Fitting a helical minibinder to a PAS domain

A surface that mixes aromatic rings with charged groups poses a double problem. A binder must cover the rings closely enough to displace water, yet leave the neighbouring charges either solvated or paired. The target here, a PAS domain-containing protein from Halobacteriales, offers such a surface, with a tyrosine and a tryptophan on loops among acidic and basic side chains. All structures and binding outcomes below are computer predictions rather than measurements.

Target sequence: MVDRTALRELLTSEPAAFAAGAAEYVGSVEPYESFDPDAVPVPTDELLDRERRLLWKARVLEDARFGVVLSGAAYEDNPIIYANRYFRDLSGHDLDWLVGENPRFLQGPDTESDSVTRLHEALRTWEPATVDLWNYRRDGEQFRNRVSLVPIPDAAGTVTHWFGIQERLDR

Starting binder, 69 residues: GRWERKRRNMRRWVRDSLEERFLTREELLERLADFFRAAREDGVEPPGGEFDRLLEELRQRIIDYYAAR

Computed backbone of the complex, before any changes:
Amino acid sequence: MVDRTALRELLTSEPAAFAAGAAEYVGSVEPYESFDPDAVPVPTDELLDRERRLLWKARVLEDARFGVVLSGAAYEDNPIIYANRYFRDLSGHDLDWLVGENPRFLQGPDTESDSVTRLHEALRTWEPATVDLWNYRRDGEQFRNRVSLVPIPDAAGTVTHWFGIQERLDR
Amino acid sequence: GRWERKRRNMRRWVRDSLEERFLTREELLERLADFFRAAREDGVEPPGGEFDRLLEELRQRIIDYYAAR
């Protein structure tokens, strides 16, 4: 199981520190200075500078052995901006379908209401959180998901973005 | 369009926040102001004062909700 505190610290670090730390999780790390957002198969023509850095981080972790989801602010209903290969495989959805969606689509009949409440509380209070809950793939298959929410503040301290970290527990 | 979707999302966010009660009245007003400041700095403000009208609408909804309690 991956260390969620270490990942939270990594995802909130400056570019040079992120690149150094990400090497623990992936075989090669593209430097931020060479990152081309137009090579990413998502809409990138309206990216803010801080969003470009966040997208870069998610792309560096493309082949990590855990899921990484970058999402936007609550006032846009936390839309997915990018999801790495692990998450796409875990959920059964391709990137075109995922972009713009709120991650609640993973929930279903056996999803624990107290776990959902814990995620909602974290999203409202801007606190990190880790919960285990039943989620559902595109084809309806149930899986046990450990989800961590990582709030990403802007320079003024407003949480405008989130990383989600996922790890399937029942394999 | 995009502005209508954003307005709908903000209204829902306020409604849900009031029902969930994870935030105090003061915290909720502060979060609302923070979100509008962040969106304005990012240049996504529509013309014609619609942004300010939505902020005032949502502030008043929060105030009215707590005044009725």
């Amino acid at each position: 199981m991956v260390d969620r505190t270490a990942l939270r610290e990594l995802l909130t670090s400056e570019p040079a520190a992120f690149a150094a730390g990400a090497a623990e999780y992936v075989g090669s790390v593209e430097p931020y200075e060479s990152f081309d957002p137009d090579a990413v198969p998502v809409p990138t023509d309206e990216l803010l500078d801080r969003e470009r850095r966040l997208l870069w981080k998610a792309r560096v972790l493309e082949d990590a052995r855990f899921g990484v989801v970058l999402s936007g602010a609550a006032y846009e209903d936390n839309p997915i901006i990018y999801a790495n290969r692990y998450f796409r495989d875990l959920s059964g959805h391709d990137l075109d379908w995922l972009v713009g969606e709120n991650p609640r689509f993973l929930q279903g009949p056996d999803t624990e209401s107290d776990s959902v409440t814990r995620l909602h509380e974290a999203l409202r209070t801007w606190e990190p959180a880790t919960v285990d809950l039943w989620n559902y793939r595109r084809d309806g298959e149930q899986f046990r998901n450990r989800v961590s929410l990582v709030p990403i503040p802007d320079a003024a301290g407003t949480v405008t973005h989130w990383f989600g970290i996922q790890e399937r527990l029942d394999r | 369009g995009r502005w209508e979707r954003k307005r709908r999302n903000m209204r829902r966010w306020v409604r849900d926040s009031l029902e969930e009660r994870f935030l105090t009245r003061e915290e909720l007003l502060e979060r609302l102001a923070d979100f509008f400041r962040a969106a304005r700095e990012d240049g996504v403000e529509p013309p014609g004062g619609e942004f300010d009208r939505l902020l005032e609408e949502l502030r008043q909804r929060i105030i009215d909700y707590y005044a009725a309690r």

Each mutant is made from the best binder so far, called the incumbent, and is judged against it. Mutations are always in the binder.

The first mutant is Leu23→Phe + Phe35→Trp. Leu23, in the loop after helix 1, rests on target Arg124 and Thr125, while Phe35 in helix 2 meets target Ala74, Tyr75, Trp126 and Thr158. The predicted verdict is a greatly impaired binder. Phe23 only grazes the target, Trp35 trades target Ala74 for Ala73, and binder Phe22 loses part of its contact. The added bulk may shift the binder, though either mutation could be responsible.

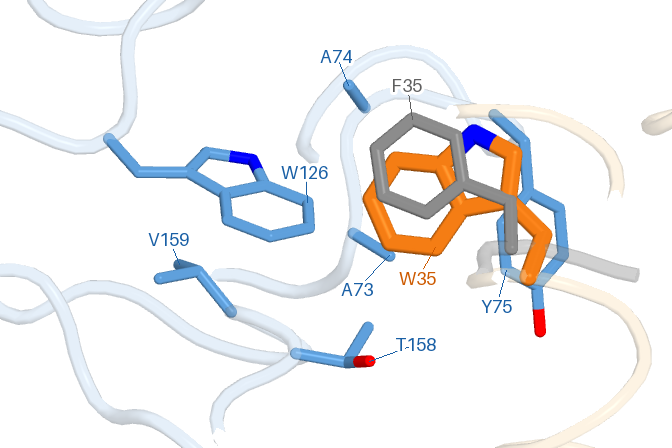
Phe35→Trp near target Tyr75, Trp126 and Thr158, with the old side chain gray, the new one orange and target residues blue. Only one of the repeated predictions is pictured each time, with dashes for its possible hydrogen bonds; a bond that most other predictions lack is treated as absent in the text.

Next comes Met10→Ile + Asp34→Ser. Met10 in helix 1 lies against target Tyr75, and Asp34 in helix 2 against target Trp126 and Thr158. Here the pair keeps predicted binding steady. Ile10 still covers the tyrosine, while Ser34 retains only the threonine, suggesting that its contact with the tryptophan is dispensable. A tie leaves the incumbent in place.

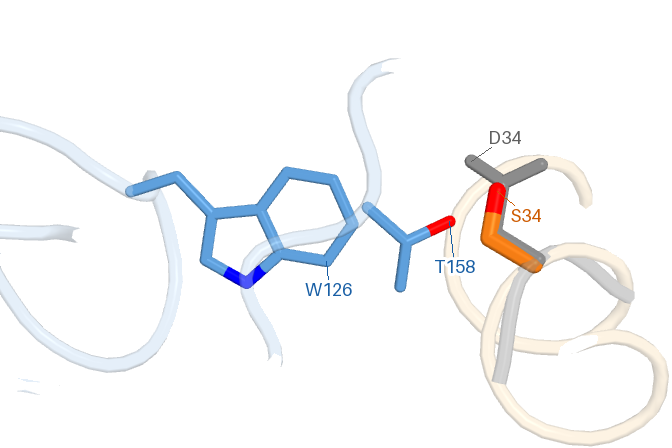
Asp34→Ser beside target Trp126 and Thr158.

Arg31→Lys + Arg37→Lys alters helix 2, where Arg31 leans on target Trp126, and Arg37 forms a salt bridge with target Asp154 and a hydrogen bond to Thr158. The prediction flags this mutant as probably indistinguishable from the incumbent. Lys31 touches target Thr125 and Trp126, whereas Lys37 merely brushes Ala156. The polar links of Arg37 seem either modest in value or compensated here.

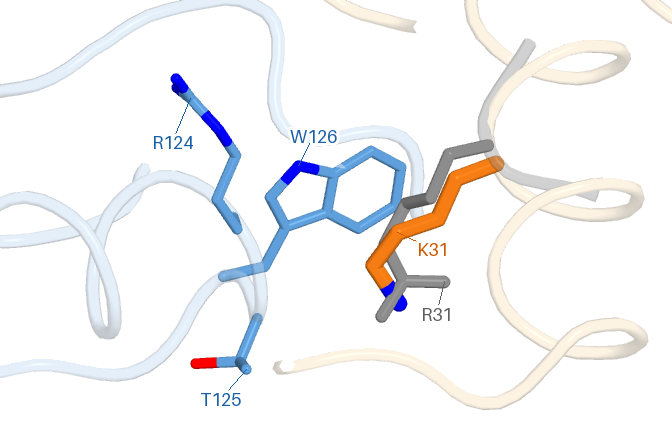
Arg31→Lys beside target Arg124, Thr125 and Trp126.

Asn9→Gln + Arg37→Gln replaces that same arginine and a helix 1 residue that skims target Tyr75, Glu76 and Asp77. The computed verdict is a severely impaired binder. No reliable bound arrangement emerges, so there are no contacts to explain the loss.

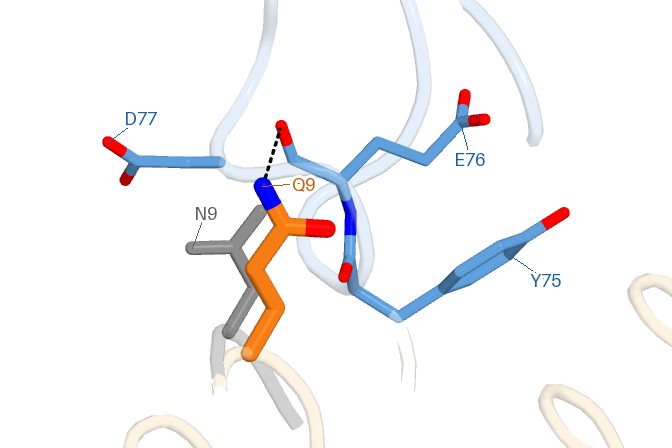
Asn9→Gln with target Tyr75, Glu76 and Asp77.

Glu20→Arg + Asp34→Lys reverses two charges. Glu20 in helix 1 pairs with target Arg124, and Asp34 touches target Trp126 and Thr158. Here the changes lower predicted binding. Arg20 hydrogen-bonds to target His120 but sits near the positive Arg124; Lys34 keeps the old contacts, while binder Arg37 loses its salt bridge. Repulsion at position 20 is a plausible cause, though it is not tested alone.

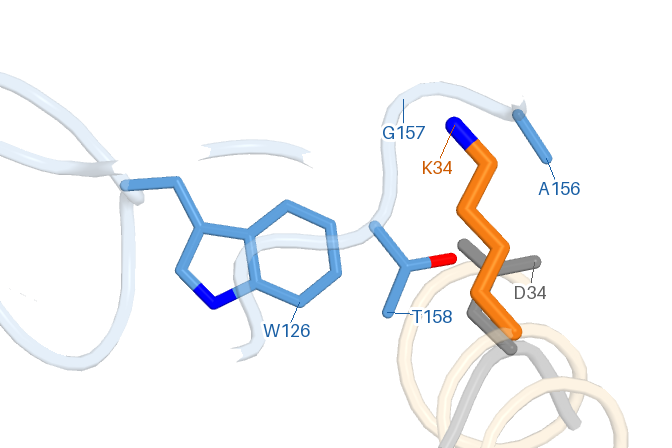
Asp34→Lys near target Trp126 and Thr158.

In Phe22→Ile + Asp34→Gly, the aspartate is replaced along with a loop ring that spans target Thr117, His120, Glu121 and Arg124. Modelled binding is probably no different from the incumbent's. Ile22 reaches only Glu121 and Arg124, and Gly34 hardly meets the target. Binder Glu20 gains a hydrogen bond to target His120, which may offset the lost packing.

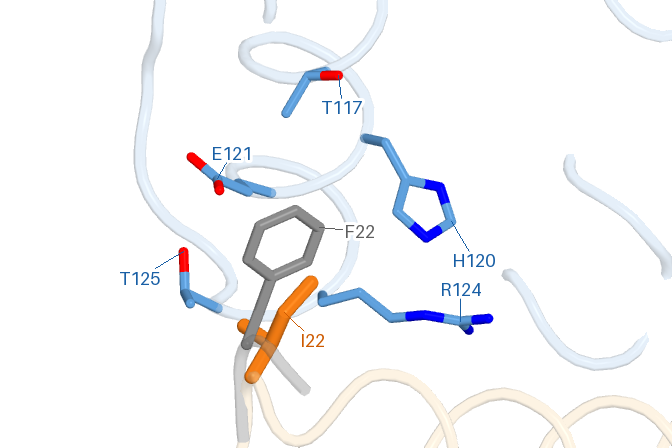
Phe22→Ile against target Thr117, His120, Glu121 and Arg124.

Arg12→Gln + Arg31→Met replaces a helix 1 arginine paired with target Asp77, and the arginine lying on target Trp126. The predicted verdict is an equivalent binder. Gln12 has no lasting contact, while Met31 lies on target Thr125 and Trp126. Position 31 apparently can serve without a charge.

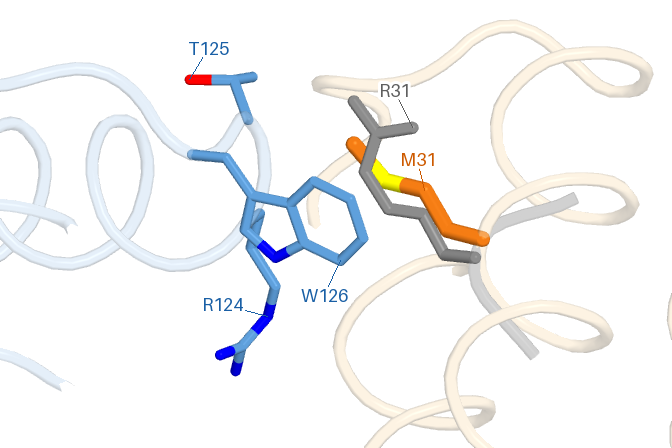
Arg31→Met beside target Thr125 and Trp126.

Arg12→Gln + Asp42→Ala combines the same helix 1 mutation with one in helix 2, where Asp42 touches target Leu48 and pairs with Arg50. Here computed binding holds steady. Both salt bridges disappear, and Ala42 just grazes target Tyr75. Such ion pairs may earn little more than it costs to strip water from their charges.

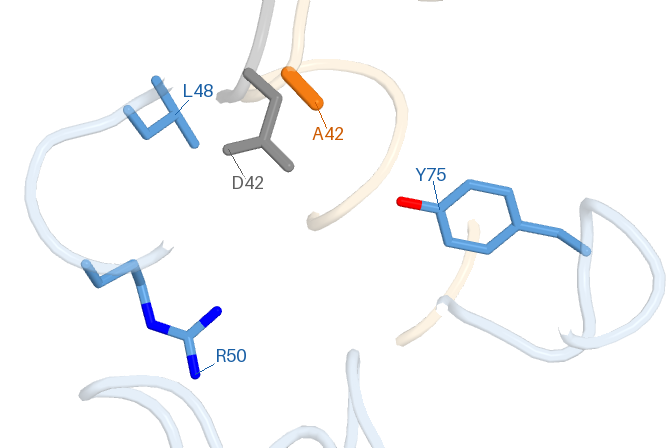
Asp42→Ala near target Leu48, Arg50 and Tyr75.

Asp34→Asn + Arg37→Lys changes residues that both contact target Thr158, with Asp34 also on target Trp126 and Arg37 paired with Asp154. The prediction flags it as probably looser than the incumbent. Asn34 keeps only the threonine, and Lys37 finds no stable partner. Similar losses are tolerated in separate mutants, so weakening both neighbours together may be what matters.

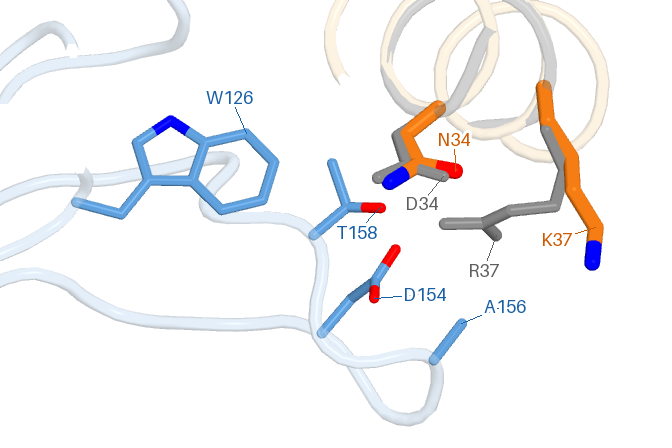
Asp34→Asn + Arg37→Lys near target Trp126, Asp154 and Thr158.

In Leu23→Val + Ala38→Val, the leucine rests on target Arg124 and Thr125, and the helix 2 alanine lightly meets target Asp154, Thr158 and Thr160. The modelled verdict is a comparable binder. Val23 keeps only Thr125, while Val38 settles against Thr158 and Thr160. A small loss and a small gain may cancel.

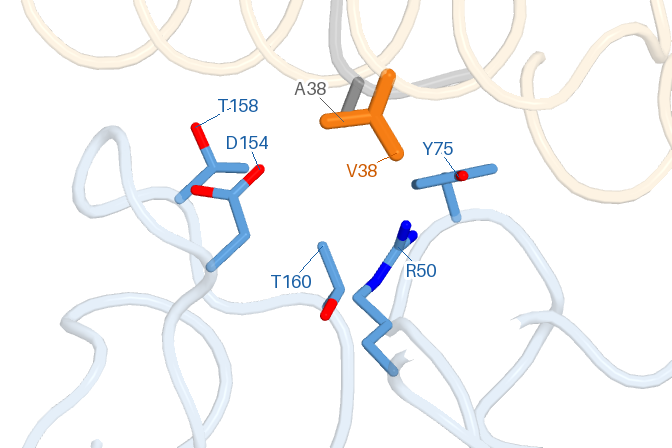
Ala38→Val near target Asp154, Thr158 and Thr160.

Glu20→Gln + Ala39→Arg changes the acid paired with target Arg124 and a helix 2 alanine lying against target Tyr75. Here predicted binding falls sharply. The binder cannot be placed with confidence. An arginine may not fit where a methyl group meets the ring, and neutralising position 20 could add to the cost.

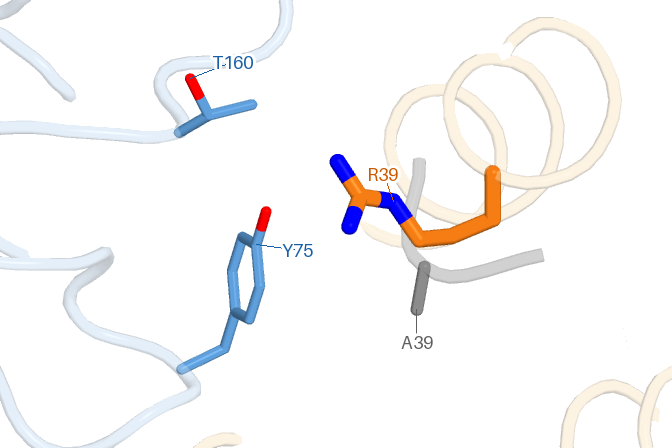
Ala39→Arg with target Tyr75 and Thr160.

Leu23→Gln + Arg37→Trp replaces the leucine on target Arg124 and Thr125 and the arginine linked to target Asp154 and Thr158. This mutant is flagged as probably far looser in the prediction. No dependable complex is found, so the cause is uncertain; lost nonpolar packing in the loop and excess bulk on helix 2 are both candidates.

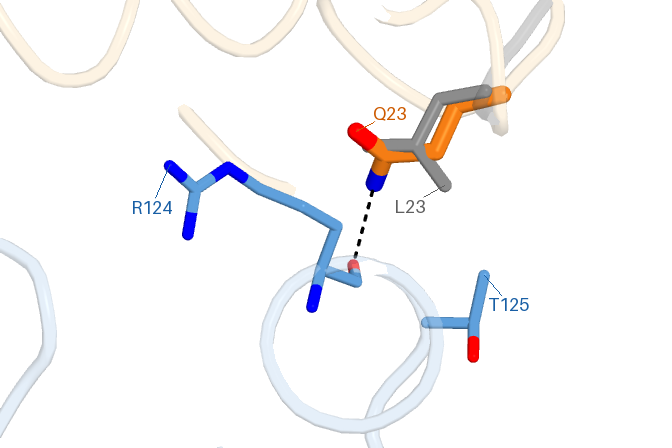
Leu23→Gln with target Arg124 and Thr125.

Glu20→Pro + Asp42→Gln exchanges the acids paired with target Arg124 and Arg50, respectively. The computed verdict is a much weaker binder. Pro20 makes no persistent contact, and Gln42 hydrogen-bonds to target Tyr75. Since alanine is tolerated at position 42, suspicion falls on the proline, which removes a salt bridge and may distort helix 1.

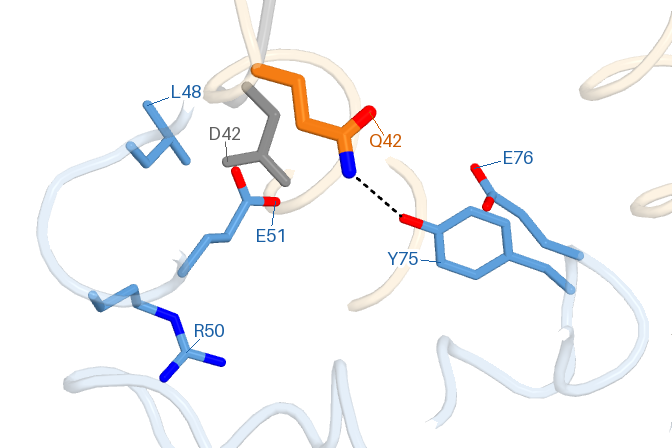
Asp42→Gln near target Leu48, Arg50 and Tyr75.

In Ser17→Asn + Phe35→Leu, the helix 1 serine hydrogen-bonds to target Arg124, and the phenylalanine sits among target Ala74, Tyr75, Trp126 and Thr158. Here the pair raises predicted binding, and this mutant becomes the incumbent. Asn17 lies against Arg124, while Leu35 keeps both aromatic partners. Leucine may fit between the rings more comfortably, but the contacts do not show which mutation earns the gain.

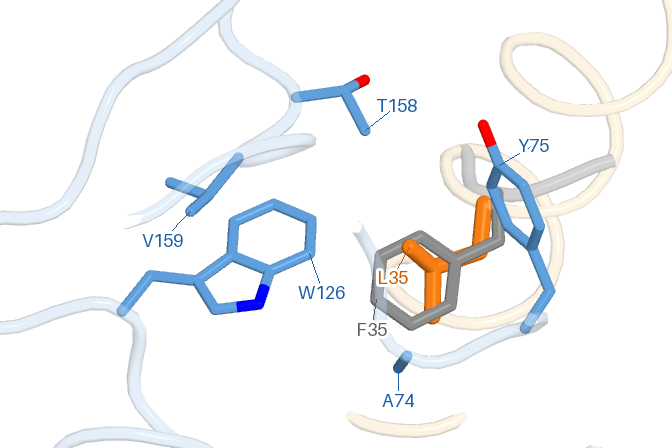
Phe35→Leu among target Ala74, Tyr75, Trp126 and Thr158.

Lys6→Phe + Asp34→Gly is made on this new background, where Lys6 in helix 1 pairs with target Glu76 and Asp34 touches target Thr158. The prediction flags it as probably tighter than the incumbent, and both mutations are carried forward. Phe6 rests on target Tyr75, while Gly34 scarcely reaches the threonine. Binder Arg2 takes over the salt bridge to Glu76, and binder Arg31 gains a hydrogen bond to the backbone of target Arg124. Covering the tyrosine is a likely benefit, although the glycine may contribute.

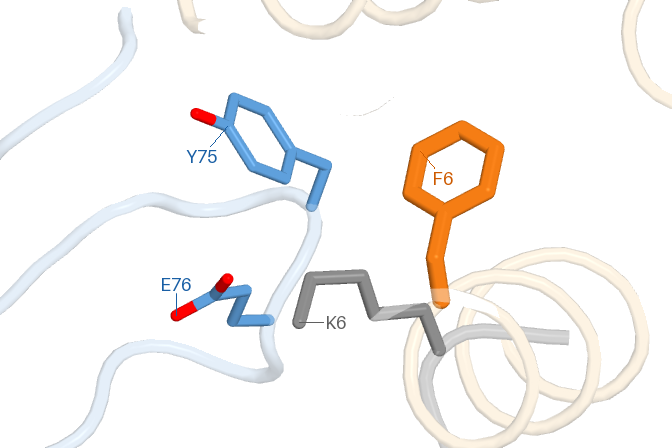
Lys6→Phe beside target Tyr75 and Glu76.

Next is Asn9→Lys + Arg31→Leu. Asn9 now touches target Glu76, while Arg31 lies on target Trp126 and hydrogen-bonds to the backbone of Arg124 and Thr125. The predicted verdict is an impaired binder. Lys9 pairs with target Asp77 and Leu31 keeps only the tryptophan, while binder Asn17 and Phe22 lose contacts on the target helix. The new salt bridge may draw the binder away from a better seat.

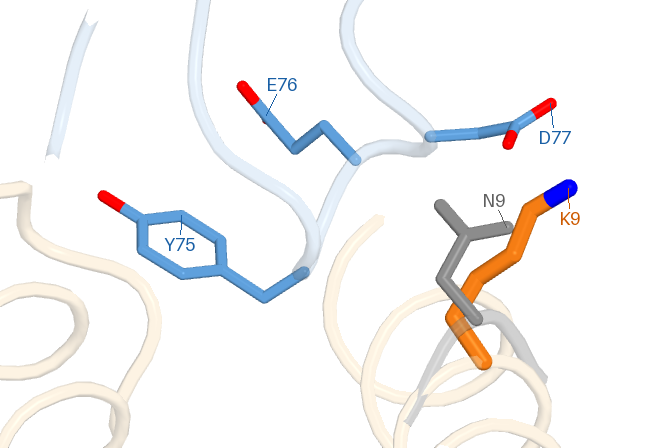
Asn9→Lys near target Tyr75, Glu76 and Asp77.

Arg12→His + Arg31→Ser changes an arginine that now only skims target Asp77, together with the backbone-bonding arginine on target Trp126. Here modelled binding stays level. His12 has no steady partner, and Ser31 keeps the tryptophan contact without the hydrogen bonds. Those bonds therefore seem optional, which points tentatively to Lys9 in the previous mutant.

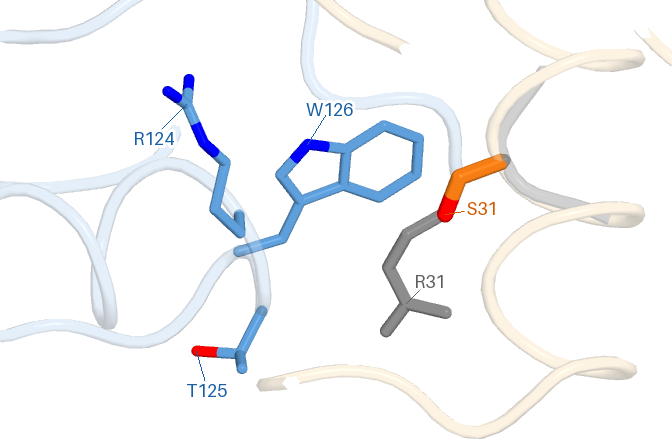
Arg31→Ser beside target Arg124, Thr125 and Trp126.

Asn9→Gln + Ala39→Leu enlarges residues that touch target Glu76 and Tyr75, respectively. It is flagged as probably much looser than the incumbent in computed binding. No trustworthy placement results. Crowding against the tyrosine's loop would fit the earlier mutants at both positions, but neither mutation is isolated.

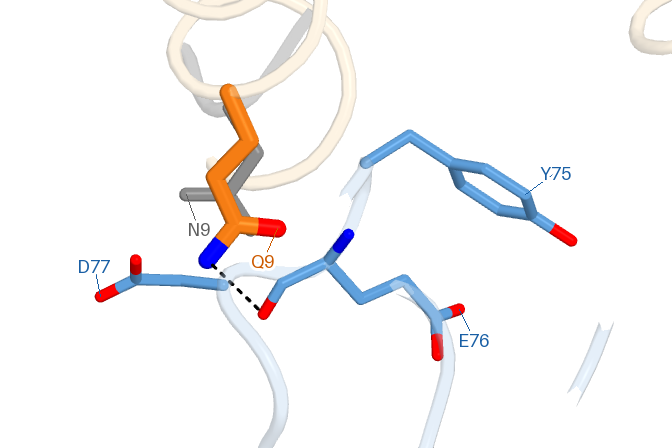
Asn9→Gln with target Tyr75, Glu76 and Asp77.

Arg2→Lys + Arg12→Leu replaces the helix 1 arginines that pair with target Glu76 and brush target Asp77. The predicted verdict is an equivalent binder, so the incumbent stays. Neither new side chain holds a contact, suggesting again that salt bridges to this acidic loop add little.

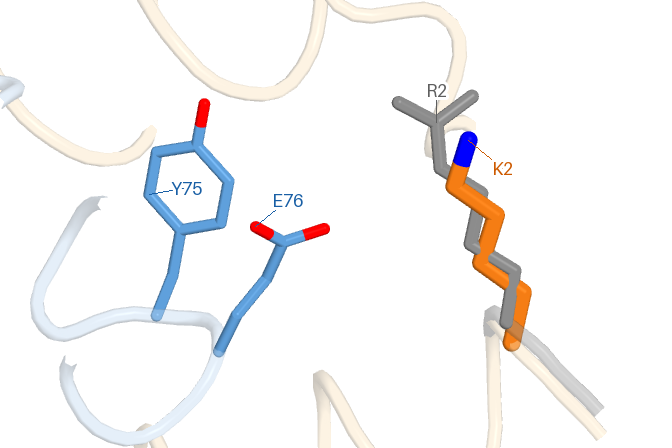
Arg2→Lys near target Tyr75 and Glu76.

The best design overall carries Lys6→Phe + Ser17→Asn + Asp34→Gly + Phe35→Leu. It is predicted to bind far better than the start, and its interface is modelled with confidence.

Final sequence: GRWERFRRNMRRWVRDNLEERFLTREELLERLAGLFRAAREDGVEPPGGEFDRLLEELRQRIIDYYAAR

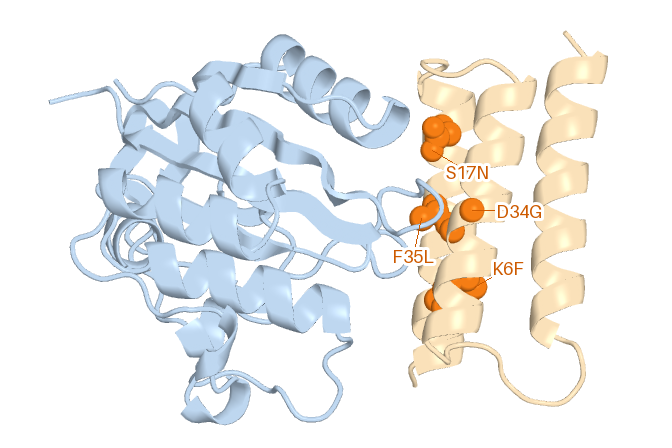
The whole final complex, with the target pale blue, the binder pale orange and the side chains that differ from the start as orange spheres.

Because the mutations come in pairs, the preferences at single positions remain inferences. The predictions favor nonpolar cover around target Tyr75, supplied by binder Phe6, Met10, Ala39 and Val44, with isoleucine also acceptable at position 10. They favor a medium aliphatic side chain at position 35, introduced together with Asn17; in the final complex Leu35 rests on target Thr158. Around target Arg124, they favor an acid at binder position 20, joined in the final complex by binder Asp16, and hydrophobic loop residues such as Phe22 and Leu23. Binder position 31 stays against target Trp126 with a variety of side chains, and position 34 can be as small as glycine.

The salt bridges from binder positions 2, 12 and 42 appear expendable, while Arg37 is safer kept, since only one mutant replacing it holds level. The predictions argue against larger residues at positions 9 and 39, loss of the acid at 20, an aromatic or polar residue at 23, and tryptophan at 35. Overall, they favor a close, uncrowded fit around the target's aromatic rings and a negative partner for its Arg124.